Residue replacements in a minibinder against a phosphopantetheinyl transferase

The target, a phosphopantetheinyl transferase from Thalassospira or possibly one domain of it, has the sequence: MSVAAHDILSGLAKMIFEGREGMVTKDQNGRPWVTLGDQSLAASISHSRNVVAVALATRPDLTVGIDIEYIDLQRPIAELAAQIDMSASIDVHGFYEGWCQYEALFKATGVLDPDQQKHLSPLAEILLDVPADFTGKLVVCSG

The starting design, a minibinder of 71 residues, has the sequence: MNFIKSIKIYVFKDGKLTEIKDKDIEQEDGTIEITIRDEDGSYVYYDPNPLLDGASVIVAIVDNVEEEEEE

Modelled complex:
């Protein structure tokens, strides 16, 4: 699974770098980057079950976060919802969308605290077109 | 690693995420090559590639062959 994500990211980088692959690296927090020369572009990777999502910024002034989740109807969600300051009455669908938003925003910004996330102003928050029984979010921020 | 069942490529441009449908995907020994073609089937070279012009993010959503790891 993670091998496919690395290869996908390299393929995306070639689309930006005129066929040149670049070097995929990770920073100290595990965030992937694609570097060619002195240019570094932020990336984000998520996987759930058989689905992999990869995002690559095309400009160095951007950060990105992507998260996908299989909607597991049997997973107890109450404690997870509380950890990210969600309503105790949230349904499973709303939980996974909110969780994907939280994770994507964390990946783009490094901000873990849900209260602090509420004060961020991302450039975009997009619901992904993912396979059935999944949900996913893309977040784009100024870096 | 299992084979890729499908791959969809999107660009984020002008506030929206739009799928690039005319593409070829080659996978060999874990290497993935993505080639974008225009509407008449010609290869679209990266620079200048009008489909990527103004895009701020490129996204891939990949659906792999299902893994059966349970015995």
């Amino acid at each position: 699974m993670s091998v496919a994500a690395h290869d996908i990211l390299s393929g995306l980088a070639k689309m930006i770098f005129e066929g040149r692959e670049g070097m995929v690296t990770k920073d100290q927090n595990g965030r992937p980057w694609v570097t060619l020369g002195d240019q570094s572009l932020a990336a984000s990777i998520s996987h759930s079950r058989n689905v992999v999502a990869v995002a690559l910024a095309t400009r160095p002034d951007l950060t990105v976060g992507i998260d996908i989740e299989y909607i597991d109807l049997q997973r107890p969600i109450a404690e997870l919802a509380a950890q990210i300051d969600m309503s105790a009455s949230i349904d499973v669908h709303g939980f996974y969308e909110g969780w994907c938003q939280y994770e994507a925003l964390f990946k783009a910004t490094g901000v873990l605290d849900p209260d602090q996330q509420k004060h961020l102003s991302p450039l975009a928050e997009i619901l992904l077109d993912v396979p059935a029984d999944f949900t996913g979010k893309l977040v784009v921020c100024s870096g | 690693m299992n084979f890729i069942k499908s791959i969809k490529i999107y660009v984020f441009k002008d506030g929206k995420l739009t799928e690039i449908k005319d593409k070829d995907i080659e996978q060999e020994d874990g290497t993935i090559e993505i080639t974008i073609r225009d509407e008449d089937g010609s290869y679209v070279y990266y620079d200048p590639n009008p489909l990527l012009d103004g895009a701020s993010v490129i996204v891939a959503i990949v659906d792999n062959v299902e893994e059966e790891e349970e015995e």

The site combines an exposed strand edge with hydrophobic surfaces on either side. The binder's fifth strand pairs with the target's backbone from Asn50 to Thr58. Its fourth strand and nearby loops cover the target helix bearing Ile8, Leu12 and Met15, while its first two strands meet target Ile126 and Asp129. All structures and binding effects here are model predictions, and experiments might show otherwise. Each mutant is compared with the parent sequence, meaning the best design up to that point.

1. When Ala60 to Glu in the fifth strand and Glu66 to Arg in the C-terminal tail are introduced, the predicted complex is weaker. Glu60 keeps its backbone pairing and reaches target Ile8 as well as Leu12, but puts a charge among hydrophobic groups. Arg66 makes no stable contact, and binder Tyr10 loses a hydrogen bond to target Asp129. The cost cannot be assigned to either replacement alone.

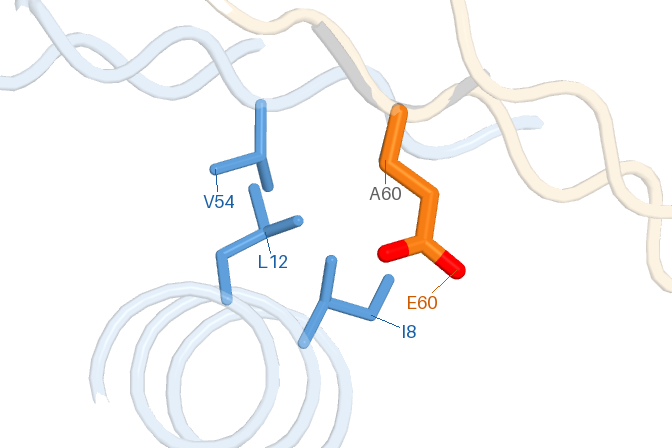
Ala60 to Glu beside target Ile8, Leu12 and Val54, with the old side chain gray, the new one orange and target residues blue. In every panel, a dashed line is a polar contact in that particular model; the text follows the consensus of the predictions, so the two can differ.

2. Ser56 to Asp in the fifth strand, with Glu71 to Gln in the tail, is predicted to be neutral for binding. Asp56 preserves the backbone bonds to target Thr58, adds a salt bridge to Arg59 and rests against Leu62. Position 71 stays free. Small packing losses elsewhere may offset the new ion pair.

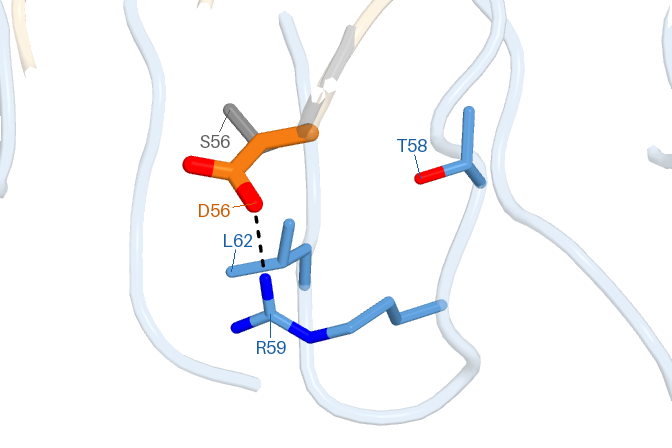
Ser56 to Asp, with target Thr58, Arg59 and Leu62.

3. Note on Ile34 to Tyr, Tyr46 to Glu and Asp63 to Lys: predicted binding stays put. On the fourth strand, the larger Tyr34 adds target Leu12 to its contacts with Gly11 and Met15, and Lys63 lies against target Asn50 and Val51. Loop residue 46 gives up its hold on target Lys14, Met15, Glu18 and Gly19, so gains and losses may cancel.

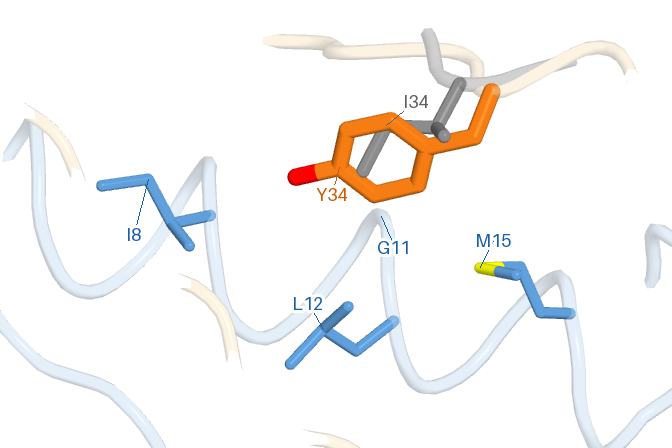
Ile34 to Tyr, with target Ile8, Gly11, Leu12 and Met15.

4. When Glu33 to Pro in the fourth strand and Ala60 to Val are introduced, the modelled complex is about as tight as before. Val60 extends to target Ile8, while Pro33 forfeits the salt bridge to target Lys14. That ion pair appears dispensable, unless the added packing compensates for it.

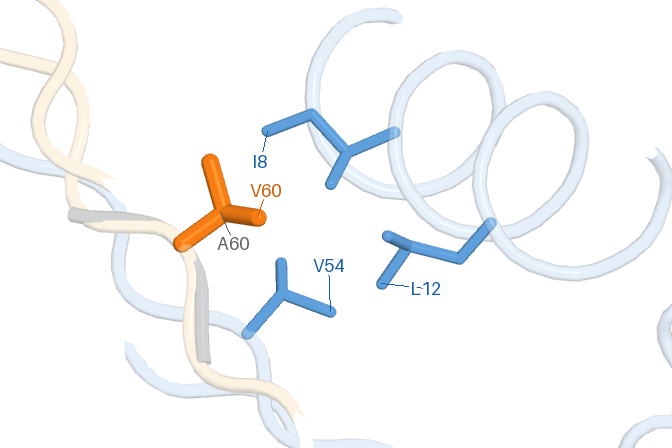
Ala60 to Val, with target Ile8, Leu12 and Val54.

5. Asp47 to Ser in a loop, with Val62 to Trp in the fifth strand, is expected to be neutral for binding. Ser47 removes a negative charge near target Glu18, and Trp62 reaches beyond target Ile8 to Ala4. Both look helpful chemically, but binder Leu52 and Ile61 lose packing, perhaps erasing any benefit.

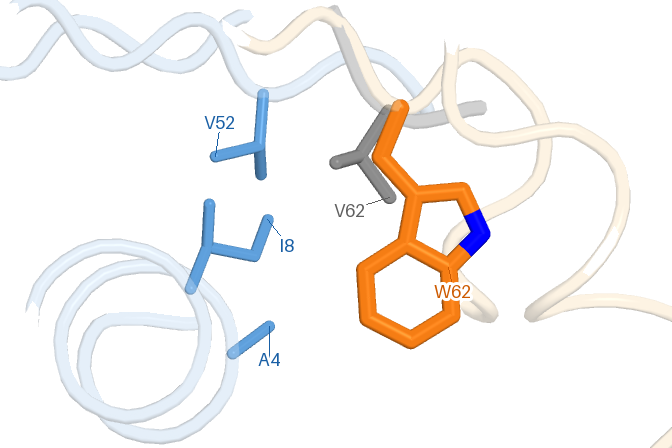
Val62 to Trp, with target Ala4, Ile8 and Val52.

6. Note on Ile20 to Thr, Ala55 to Ile and Asp63 to Glu: computed binding holds steady. Loop residue 20 is off the interface, and loop residue 55 binds target Thr58 through its backbone, which isoleucine does equally well. The longer Glu63 settles against target Pro131 without evident reward.

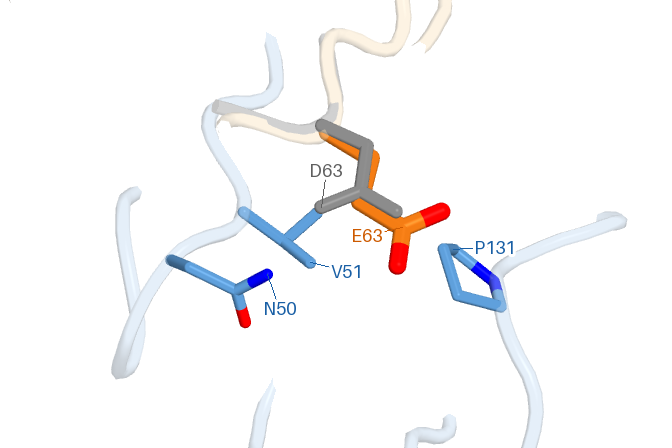
Asp63 to Glu, with target Asn50, Val51 and Pro131.

7. When Ile36 to Val, Ile58 to Asn and Glu66 to Gln are introduced, the predicted complex is weaker. Loop residue Val36 still touches target Met15, and Gln66 lies free. In the fifth strand, Asn58 loses the packing on target Thr58 and sets a polar amide against Leu12 and Ile16. Burying that amide is the likeliest cost, although it is not tested alone.

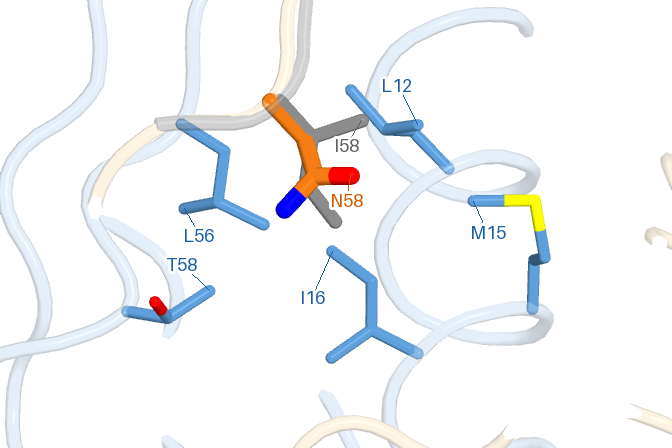
Ile58 to Asn, with target Leu12, Met15, Ile16, Leu56 and Thr58.

8. Tyr46 to Thr, with Glu66 to Leu, is neutral for predicted binding. Thr46 only grazes target Glu18, whereas Leu66 gains contact with target Asn50 and binder Tyr45 with target Gly19. As in mutant 3, the broad footprint of Tyr46 seems replaceable.

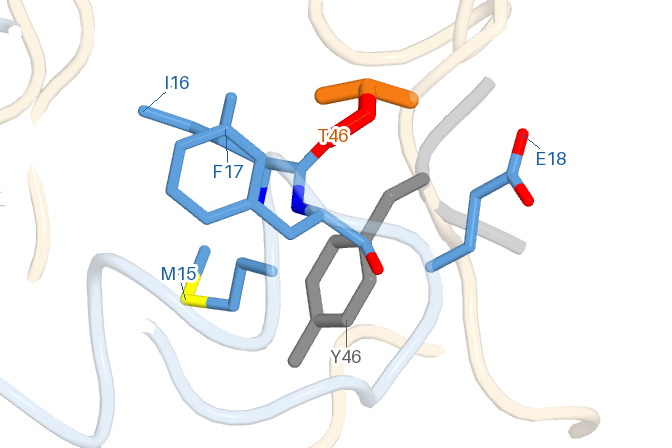
Tyr46 to Thr, with target Met15, Ile16, Phe17 and Glu18 and the old binder laid onto the new pose.

9. Note on Phe12 to Leu, Ile32 to Val and Glu66 to Pro: expected binding is essentially unchanged. On the first strand, Leu12 keeps target Ile126 but no longer spans Ala124 and Val140. On the fourth, Val32 retains target Asp7 and Ile8, while Pro66 makes no contact. Smaller hydrophobic side chains apparently suffice here.

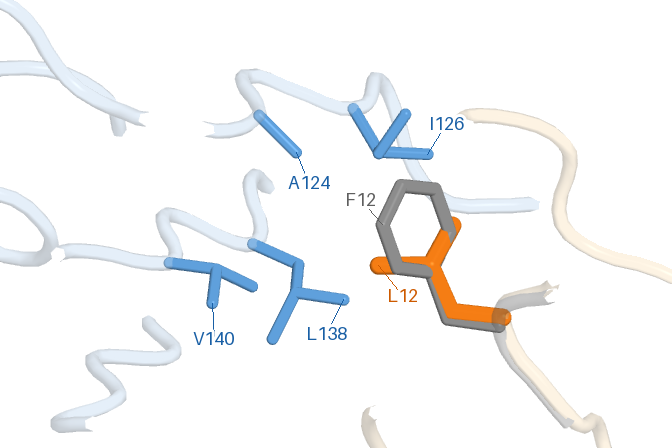
Phe12 to Leu, with target Ala124, Ile126, Leu138 and Val140.

10. When Glu33 to Phe, Ile36 to Pro and, in the tail, Glu69 to Phe are introduced, the predicted complex is tighter. Phe33 gives up the salt bridge to target Lys14, Pro36 leaves Met15, and Phe69 merely brushes Ser2 and His47. Elsewhere, binder Ile32 moves onto target Met15 and binder Asn64 bonds to the side chain of target Asn50. The new side chains' own contacts do not explain the gain. This mutant becomes the parent sequence.

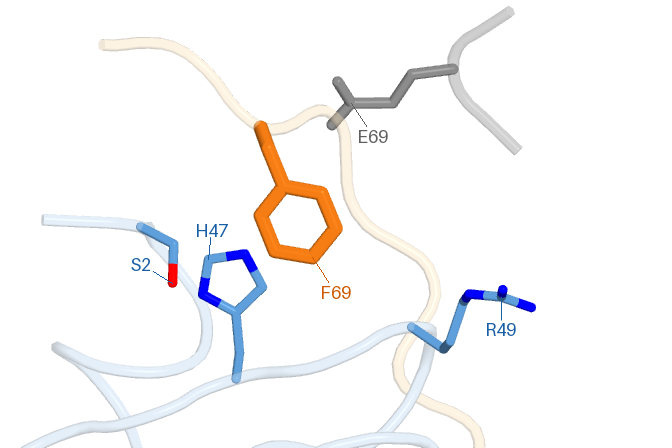
Glu69 to Phe, with target Ser2, His47 and Arg49 and the old binder laid onto the new pose.

11. Leu17 to Val, Asn64 to Pro and Glu67 to Arg together are strongly unfavorable for predicted binding. Val17, on the second strand, still meets target Ile126, and Arg67 stays free. Just beyond the fifth strand, Pro64 loses both backbone and side-chain bonds to target Asn50. Proline has no amide hydrogen to donate, so disrupted pairing is a plausible cause.

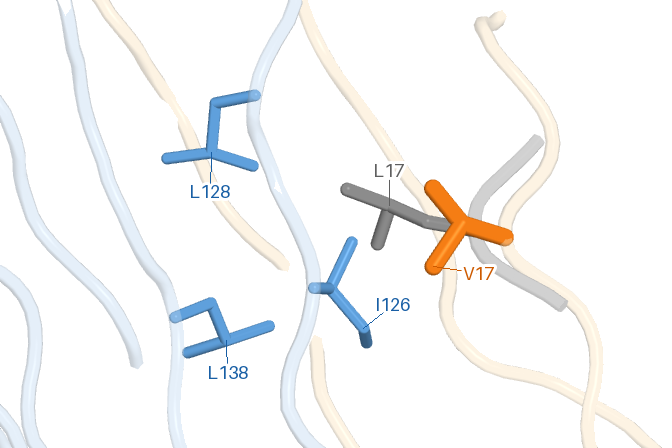
Leu17 to Val, with target Ile126, Leu128 and Leu138.

12. Note on Leu17 to Ala and Val65 to Glu: modelled binding goes down. Ala17 no longer reaches target Ile126. At the base of the tail, Glu65 loses the backbone bond to target Asn50 and the hydrophobic contact with Val52. The binder also shifts on the target, suggesting that one or both positions help to seat it.

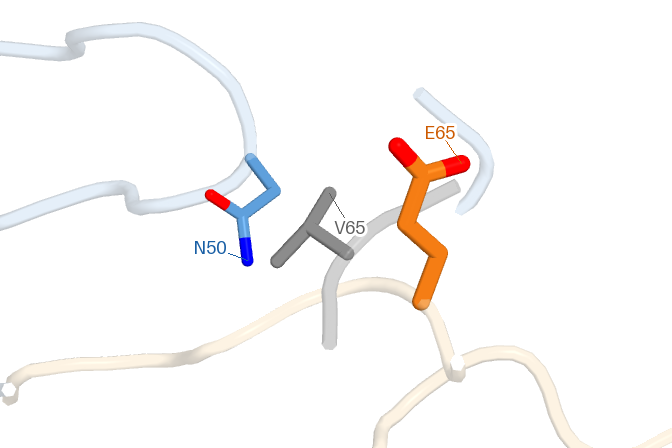
Val65 to Glu, with target Asn50 and the old binder laid onto the new pose.

13. When Tyr10 to His, Ile34 to Glu and Ala55 to Ser are introduced, the predicted complex is much weaker. On the first strand, His10 loses the tyrosine's hydrogen bonds and packing with target Asp129. Glu34 abandons target Met15, a poor partner for a carboxylate. Ser55 adds a hydrogen bond to target Thr58, but the losses on the two flanks probably outweigh it.

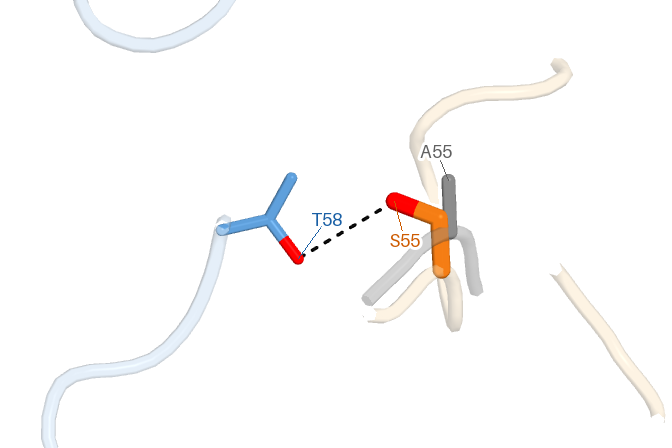
Ala55 to Ser, with target Thr58.

14. Ser56 to Asp, with Glu70 to Leu in the tail, is favorable for predicted binding. Asp56 again engages target Arg59 and Leu62. Leu70 lies against target His47, where the glutamate had no partner, and binder Phe69 now pairs with the backbone of target Val3. Since Asp56 brought no gain in mutant 2, anchoring of the tail may be the difference, although the backgrounds also differ. Both replacements pass into the parent sequence.

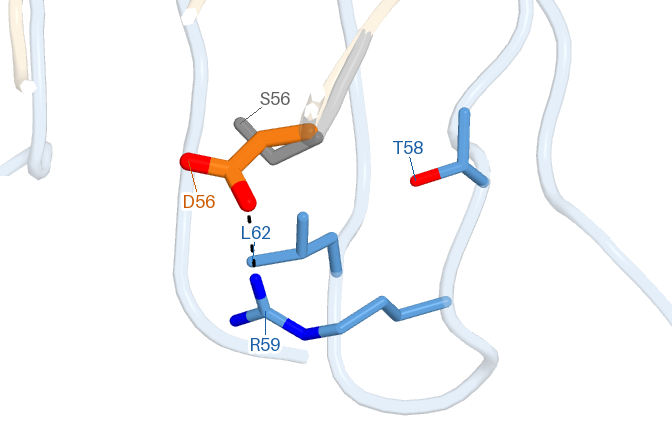
Ser56 to Asp, with target Thr58, Arg59 and Leu62.

15. Note on Ile32 to Val and Ala60 to Glu: predicted binding stays put. Val32 keeps target Met15 but loses Gly11, and Glu60 contacts target Ile8 and Leu12 as in mutant 1. Glutamate is thus tolerated here, which cautions against blaming it alone for that earlier decline.

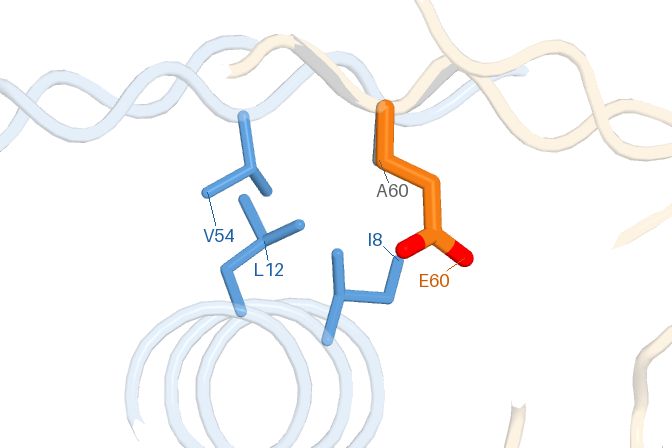
Ala60 to Glu, with target Ile8, Leu12 and Val54.

16. When Phe12 to Leu and, in the fourth strand, Thr31 to Glu are introduced, the computed complex is little different. Leu12 again retains only target Ile126. Glu31 trades a hydrogen bond and packing with target Lys14 for a salt bridge, apparently a roughly even exchange.

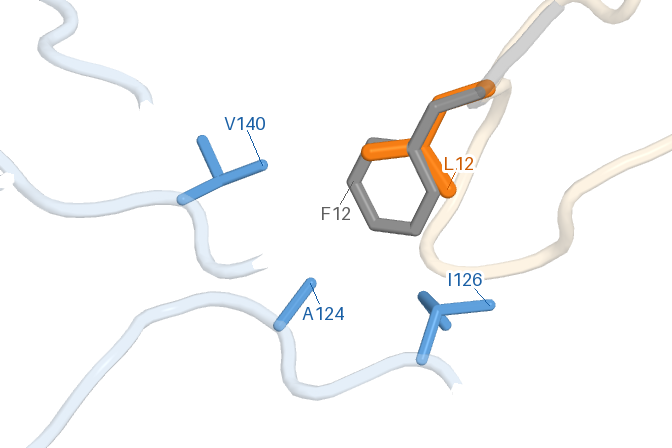
Phe12 to Leu, with target Ala124, Ile126 and Val140.

17. Ile58 to Leu, Val62 to Tyr and Asp63 to Glu, all in the fifth strand, are together predicted to be unfavorable for binding. Leu58 remains hydrophobic but loses target Met15 and Thr58, and Glu63 loses target Val51. Tyr62 gains packing on target Ala4 and Val52 and a bond to the backbone of Ala5, while binder Met1 and Phe3 lose contacts with that helix. A poorer fit at 58 or crowding at 62 could be responsible.

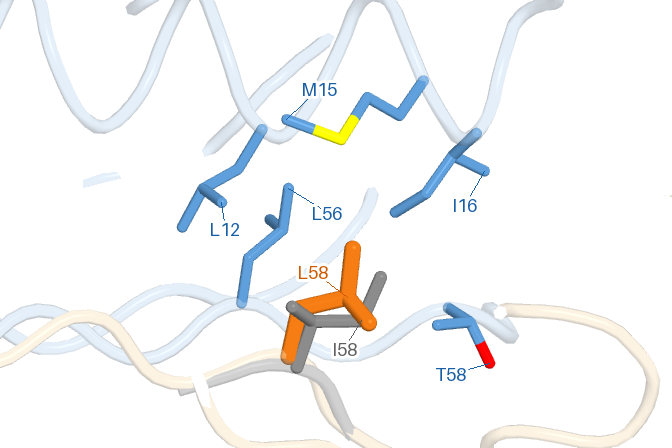
Ile58 to Leu, with target Leu12, Met15, Ile16, Leu56 and Thr58.

18. Note on Thr31 to Glu, Ile32 to Val and Val62 to Trp: expected binding goes down. Glu31 pairs with target Lys14, but Val32 leaves Met15 and only skims Gly11. Trp62 reaches target Ala4, and binder Met1 and Phe3 again lose helix contacts. Each replacement has appeared in a neutral mutant, so the cost probably depends on the combination or on the current parent sequence.

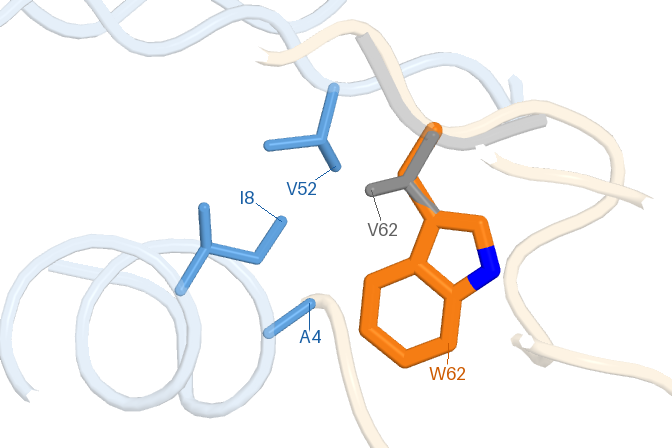
Val62 to Trp, with target Ala4, Ile8 and Val52.

The best design overall is mutant 14, which carries Phe33, Pro36, Asp56, Phe69 and Leu70. It is predicted to bind better than the starting design, with a confidently modelled interface, and its sequence is: MNFIKSIKIYVFKDGKLTEIKDKDIEQEDGTIFITPRDEDGSYVYYDPNPLLDGADVIVAIVDNVEEEFLE

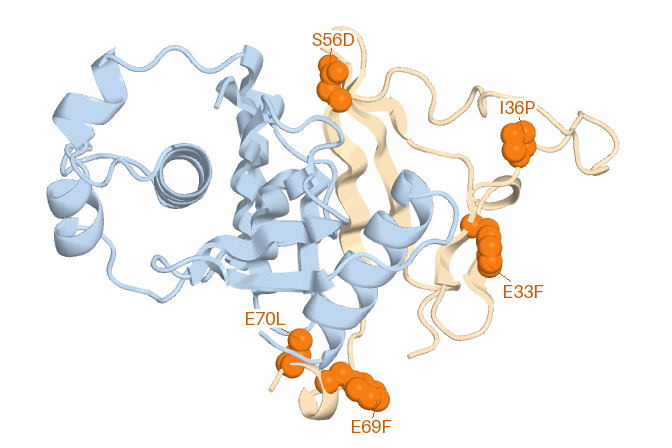
The final complex, with the target pale blue, the binder pale orange and side chains that differ from the start as orange spheres.

The predictions favor a binder that pairs with the target's strand from Asn50 to Thr58 and packs hydrophobic side chains alongside it. At binder position 58 they favor isoleucine, facing target Leu12, Met15 and Ile16. They also favor Asn64 and Val65 holding target Asn50, an uncharged, bulky residue at 34 over target Met15, Leu17 against target Ile126, and Tyr10 at target Asp129. Asp56 suits target Arg59, and the best design has hydrophobic residues at 69 and 70 securing the tail near target Val3 and His47. Positions 12, 33, 46 and 60 appear more permissive.

The replacements to avoid are those that break the pairing or strip the flanks, such as proline at 64, glutamate at 34 or 65, asparagine at 58, histidine at 10 and a shortened side chain at 17. Large aromatic residues at 62 bring no predicted gain and may crowd the binder's N-terminus. Because every mutant combines replacements, these preferences remain inferences about individual positions.